Our target is a BZIP transcription factor from the Terrabacteria group, with this sequence: MITDDLGKSLHDKATRGEVLSDAEQAQLEQWYARQDLQESTMLELAAPTETLTKLREQVDGALAELLAVTQSIQELAAENEVLRNELVVLRRQLTPFLTSQSV

We start from this 72-residue minibinder: SREIERRFETALPAFRRFHRRALRRIVAFARRNPGDPEARRYADRAFRLVGGAYVVVQQEYARAEEEERRSQ

This is the structural model for those sequences.
Amino acid sequence: MITDDLGKSLHDKATRGEVLSDAEQAQLEQWYARQDLQESTMLELAAPTETLTKLREQVDGALAELLAVTQSIQELAAENEVLRNELVVLRRQLTPFLTSQSV
Amino acid sequence: SREIERRFETALPAFRRFHRRALRRIVAFARRNPGDPEARRYADRAFRLVGGAYVVVQQEYARAEEEERRSQ
Repeated sequence: MITDDLGKSLHDKATRGEVLSDAEQAQLEQWYARQDLQESTMLELAAPTETLTKLREQVDGALAELLAVTQSIQELAAENEVLRNELVVLRRQLTPFLTSQSV
Repeated sequence: SREIERRFETALPAFRRFHRRALRRIVAFARRNPGDPEARRYADRAFRLVGGAYVVVQQEYARAEEEERRSQ
């Protein structure tokens, strides 16, 4: 069973762009699903006496996680662009060779 | 390169979960504090941040899709 500490650690690892093993990815996905279920139940049943500070902390936490994932996506997109440009260069280097062989 | 593309593709479901979670928490906060102007300003800022994150992510995946089409 995955703990919140482990789930947070795997989330941090993923958002930094570090590679997760298949087992780690499955654990993270299970932790996300558990968080979604717990959050839906808590938000529907939240007591009227719950303090403004606690609710604000929950929003701050969710925003921080969302922005971290957004930054990770931007970093992955930048890495993909570099690789794509490398492939374009390689294709240009190979094209004269392939055309020469066809003639 | 296949590793990076795989991670990029799998990041979208994670983003959707956190986007949904953030929206639900902001709504819960706003519902609990309907008459507080300071709470309303915070919720409005939080909604704008969530919307900005969504636009950024949408643009990254749209750009990647266009680049893939041009490479074919």

Every structure and every binding outcome here comes from computational prediction, and none has been measured.

The first step is I4L. In the binder's first helix, Ile4 rests against the target's Glu79, Asn80 and Leu83. Note that I4L is expected to leave the complex about as strong as before. Leu4 keeps only the contact with Leu83, which suggests that the others contribute little. The starting sequence remains our working design.

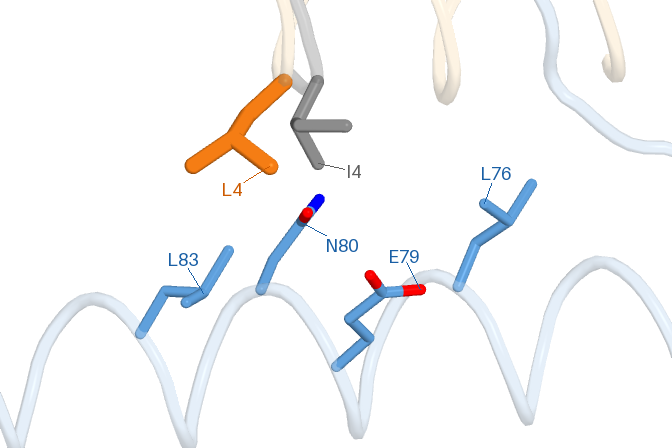
Here is I4L, with the old side chain in gray, the new one in orange, and the target's Leu76, Glu79, Asn80 and Leu83 in blue. Throughout, dashed lines are the polar contacts of just the one model drawn; a bond that most other predictions lack is treated as absent in the text.

Next comes F8W, a turn along the helix, where Phe8 lies against the target's Ile73, Leu76 and Ala77. The binder with F8W should bind less avidly than the working design. Trp8 still meets Ile73 and Leu76 but loses Ala77, and contacts shift elsewhere. The larger ring probably fits this hydrophobic patch less well, so we keep phenylalanine.

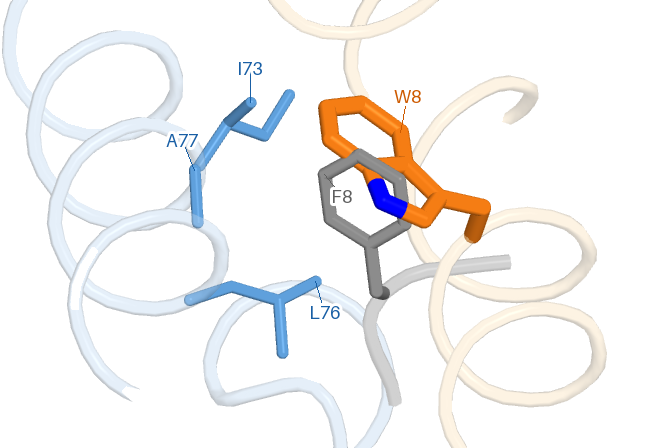
F8W is shown by the target's Ile73, Leu76 and Ala77, with the old binder laid onto the new pose.

Now take R25Q+Y42R+Y61L. The binder's Arg25 forms a salt bridge with the target's Glu39, hydrogen-bonds to the Gln58 backbone and touches Val59 and Ala62. On the binder's second helix, Tyr42 lies against the target's Arg56 and Val59 and hydrogen-bonds to Asp60, while Tyr61 touches the target's Ile73.

Carrying these substitutions, the binder is predicted to be greatly impaired in binding relative to the working design. No reliable arrangement of the complex emerges. Losing polar links to Glu39 and Asp60 could explain that, but we cannot single out one substitution.

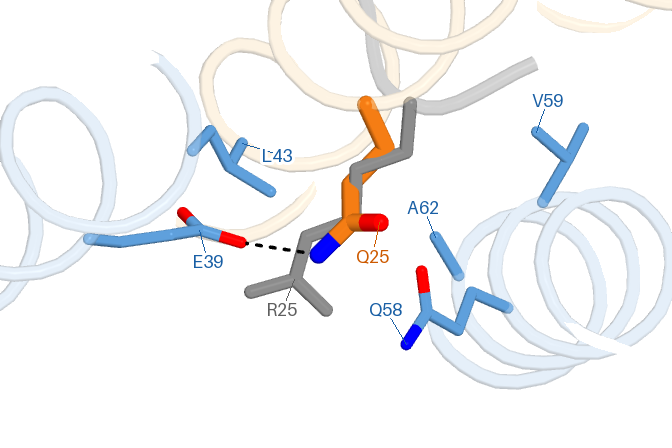
R25Q appears among the target's Glu39, Leu43, Gln58, Val59 and Ala62.

With E5L we return to the first helix, where Glu5 only grazes the target's Asn80. This substitution is expected to weaken the complex. Leu5 finds no lasting partner, and the neighboring Ile4 loses the target's Glu79 and Leu83. The effect may be indirect, since the contacts at position 5 hardly explain it.

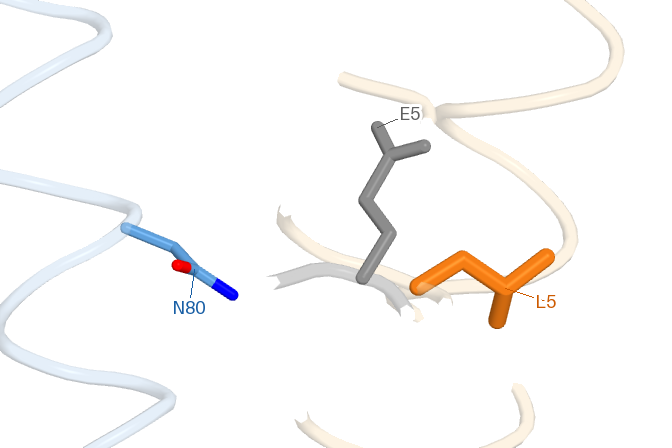
E5L is drawn with the target's Asn80.

The next step is A28V+D36E+Y42L. The binder's Ala28 touches the target's Leu43, its loop residue Asp36 has no stable partner, and its Tyr42 engages the target's Arg56, Val59 and Asp60. This variant should bind far less avidly than the working design, and it cannot be placed on the target with confidence. Leucine cannot make the tyrosine's hydrogen bond, which is one possible cause, though the other substitutions may contribute.

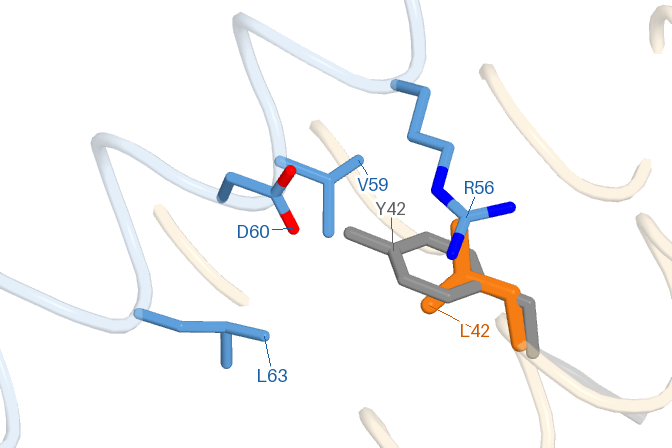
Y42L is shown by the target's Arg56, Val59, Asp60 and Leu63, with the variant laid onto the earlier design's pose.

Consider R17Y+F18D+S71R. Midway along the first helix, Arg17 touches the target's Tyr32, and Phe18 sits against the target's His11, Glu65, Leu66 and Val69. Ser71, near the binder's end, makes no sustained contact. With all three substitutions, the binder is roughly unchanged in predicted binding, and we keep the working design.

The binder does shift on the target. Tyr17 reaches the target's His11, Trp31, Tyr32 and Gln35, while Asp18 hydrogen-bonds to that same histidine and touches Val69. Arg71 stays unengaged. Gains at one position may be offsetting losses at its neighbor.

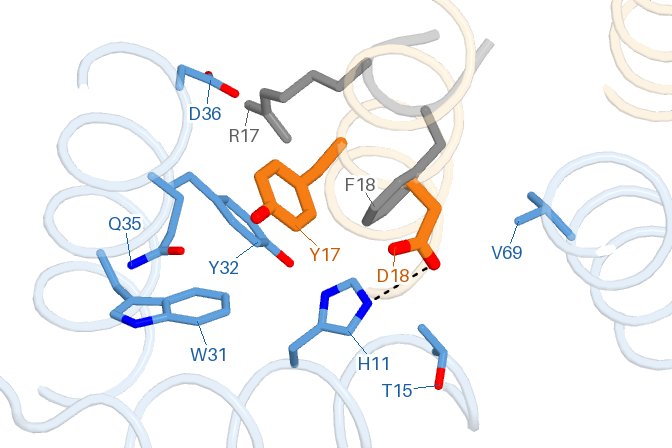
F18D and R17Y appear with target residues including His11, Trp31, Tyr32, Gln35 and Val69.

Now we try I4F+A22Q+A53Y. Ile4 meets the target's Glu79, Asn80 and Leu83, Ala22 faces the target's Ala62, and Ala53, on the second helix, touches the target's Leu66 and Thr70. The combination is expected to weaken the complex severely. The prediction settles on no dependable binding mode. Every side chain grows here, so crowding is plausible, but we cannot say where.

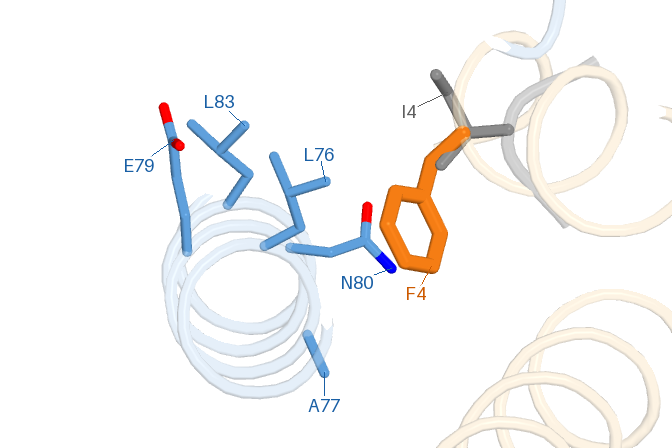
I4F is drawn beside the target's Leu76, Ala77, Glu79, Asn80 and Leu83.

What about F18L? Recall that the binder's Phe18 contacts the target's His11, Glu65, Leu66 and Val69. The binder with F18L should bind more avidly than the working design. Leu18 keeps those same partners, and the binder's Arg24 gains a salt bridge to the target's Glu39 and a contact with Leu43. A smaller hydrophobic side chain may let the helix settle more comfortably. F18L joins the working design.

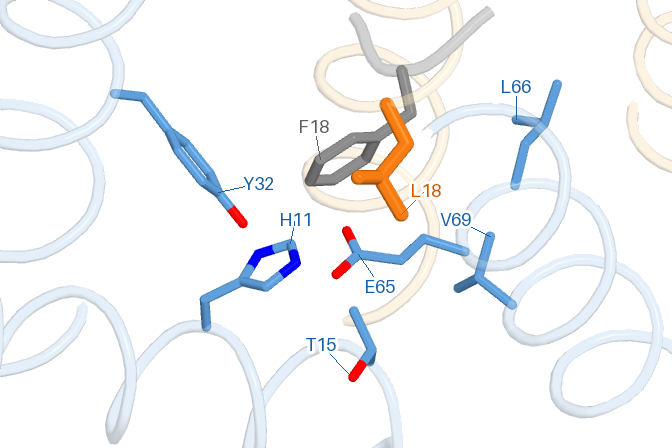
F18L sits among the target's His11, Thr15, Tyr32, Glu65, Leu66 and Val69.

We stay at that position for L18K, replacing the leucine that lies against the target's His11, Glu65, Leu66 and Val69. Carrying L18K, the binder is predicted to be badly impaired in binding, and it has no trustworthy placement on the target. Burying lysine's charge beside Leu66 and Val69 probably costs more than Glu65 can repay. The shorter aspartate is tolerated here in our earlier variant, but with a hydrogen bond to His11, a shifted pose and other substitutions.

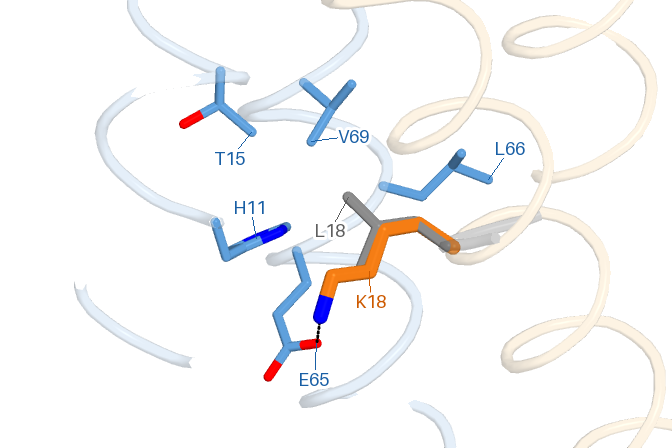
L18K is shown with the target's His11, Thr15, Glu65, Leu66 and Val69.

Next is R17K+R24Y+Y42G. In the working design, Arg17 touches the target's Tyr32 and pairs with its Asp36. Arg24 forms salt bridges to the target's Asp36 and Glu39, hydrogen-bonds to Ser40 and touches Leu43. Tyr42 still holds the target's Arg56, Val59 and Asp60.

Note that this set is expected to weaken the complex greatly. No convincing bound structure results. It removes both a positive charge facing an acidic patch and the whole side chain at position 42, and either loss could matter.

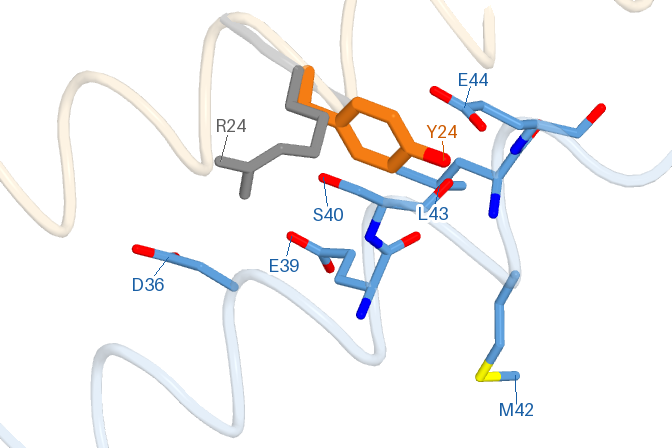
R24Y is shown near the target's Asp36, Glu39, Ser40 and Leu43, with the variant laid onto the earlier design's pose.

In R20M, we replace a first-helix arginine that forms a salt bridge with the target's Asp36. This binder should bind about as avidly as the working design. Met20 makes no persistent contact, so that bridge seems dispensable, perhaps because other binder arginines lie near Asp36. We leave Arg20 in place.

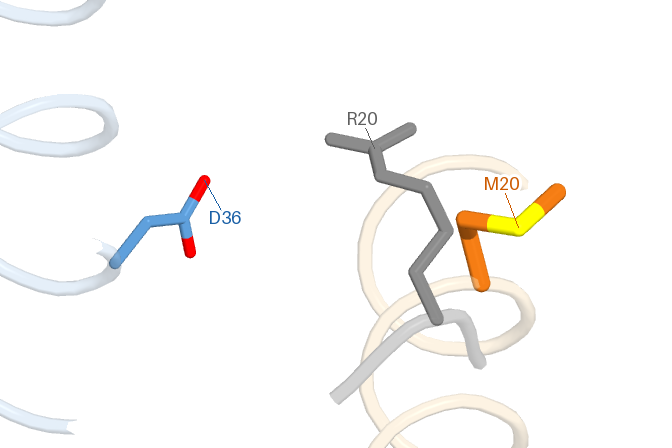
R20M is drawn with the target's Asp36.

Now we make Y42W. The binder's Tyr42 lays its ring against the target's Arg56 and Val59 and hydrogen-bonds to Asp60. Carrying Y42W, the binder is impaired in modelled binding relative to the working design. Trp42 preserves the packing but loses the hydrogen bond. That suggests the tyrosine hydroxyl contributes something an aromatic surface alone cannot, and Tyr42 stays.

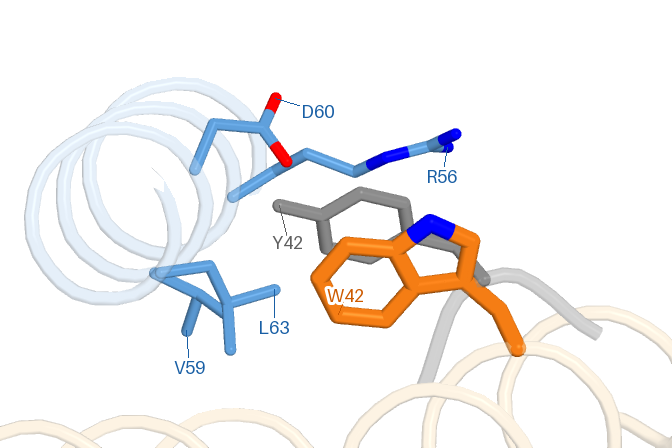
Y42W appears beside the target's Arg56, Val59, Asp60 and Leu63.

The next step, P13I+A53M+A64F, involves both helices. Pro13 just brushes the target's Tyr32, Ala53 touches the target's Leu66 and Thr70, and Ala64 has no regular partner. Together, these substitutions are expected to strengthen the complex.

Ile13 now rests on the target's Gln25, Glu29 and Tyr32. Met53 adds the target's Leu67 to the alanine's partners, and Phe64 lightly touches the target's Asn80. Removing proline may steady the helix, and flexible methionine may fit where a rigid tyrosine would struggle. We cannot apportion the credit, and all three enter the working design.

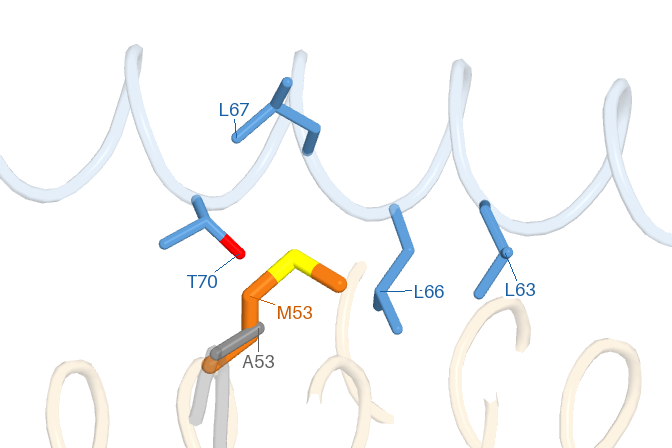
A53M is shown against the target's Leu63, Leu66, Leu67 and Thr70.

Turn to A14K. The binder's Ala14, in the first helix, lies against the target's own Ala14 and Thr15. The binder with A14K should bind far less avidly than the working design. Lys14 touches the target's Val69 instead, and the binder's Arg7 loses its hold on the target's loop at Gly17 and Val19. The likely explanation is that a long, charged side chain cannot fit this close approach and displaces the neighboring contacts.

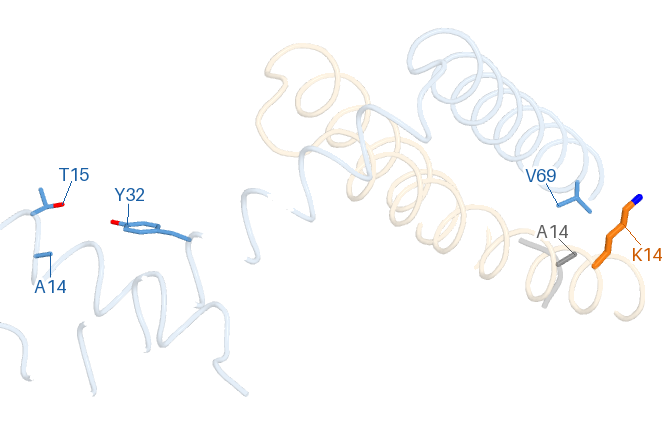
A14K is drawn with the target's Ala14, Thr15, Tyr32 and Val69.

Now consider R7W+L18E+A46I. Arg7 hydrogen-bonds to the backbone of the target's Gly17, touches Val19 and Leu76, and pairs with Glu79. Leu18 occupies the target patch of His11, Glu65, Leu66 and Val69, while Ala46, on the second helix, skims the target's Val59 and Leu63.

With these substitutions, predicted binding is severely impaired, and the binder's position becomes uncertain. Tryptophan cannot keep the salt bridge, and Glu18 might be repelled by the target's Glu65, but this step does not separate those effects.

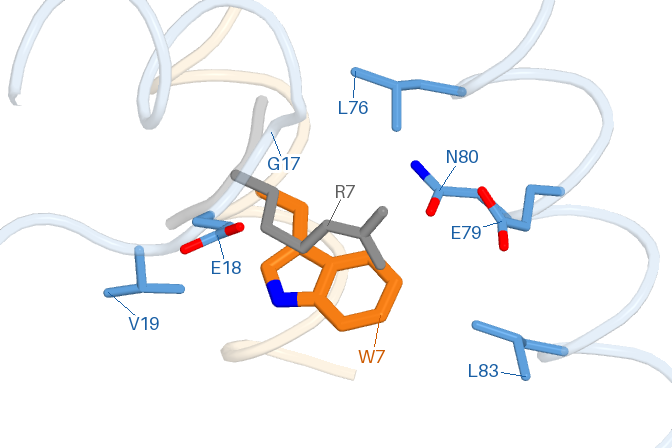
R7W appears with target residues including Gly17, Val19, Leu76 and Glu79.

We come to R17Y on its own. The binder's Arg17 touches the target's Tyr32 and forms a salt bridge with Asp36. Note that R17Y is expected to strengthen the complex greatly. Tyr17 gives up the bridge but lies against the target's His11, Tyr32, Gln35 and Asp36, so broad ring packing appears to be worth more here than the charge. In the earlier combination, F18D may have masked this benefit, although the rest of that binder also differs. We keep R17Y.

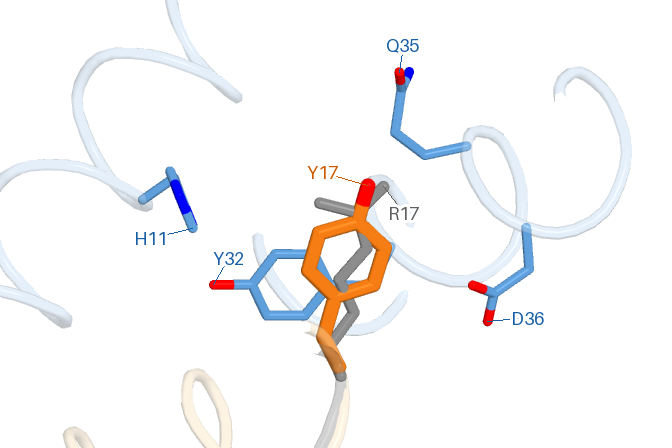
R17Y sits among the target's His11, Tyr32, Gln35 and Asp36.

The best design overall carries P13I+R17Y+F18L+A53M+A64F. Its interface is modelled with confidence, and it is predicted to bind far better than the starting design. Here is its sequence: SREIERRFETALIAFRYLHRRALRRIVAFARRNPGDPEARRYADRAFRLVGGMYVVVQQEYARFEEEERRSQ

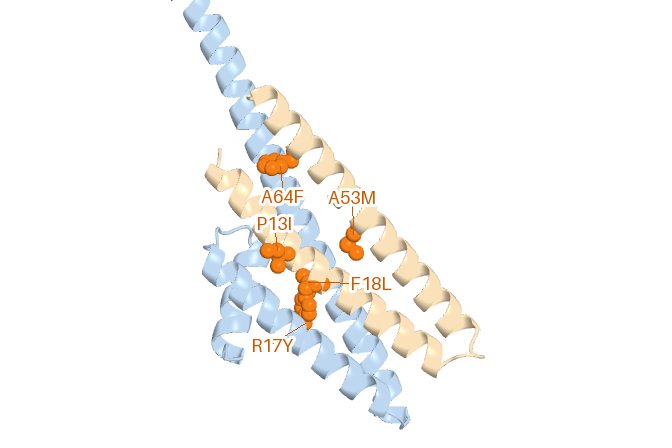
The whole final complex is shown with the target in pale blue, the binder in pale orange, and the side chains that differ from the start as orange spheres.

So what does this target want from a binder? The predictions most clearly favor tyrosine at binder position 17 and leucine at 18, both next to the target's His11. They prefer a small alanine to lysine at 14, phenylalanine to tryptophan at 8, and a tyrosine at 42 that can hydrogen-bond to the target's Asp60. As a group, they also favor the hydrophobic Ile13, Met53 and Phe64.

The binder's Arg7, Arg24 and Arg25 pair with acidic target residues and look worth keeping, though they are only replaced in combinations. Positions 4 and 20 are more forgiving, accepting leucine and methionine respectively. The predictions argue against leucine at 5, tryptophan at 8 or 42, and especially lysine at 14 or 18, where compact, nonpolar side chains appear to suit the target.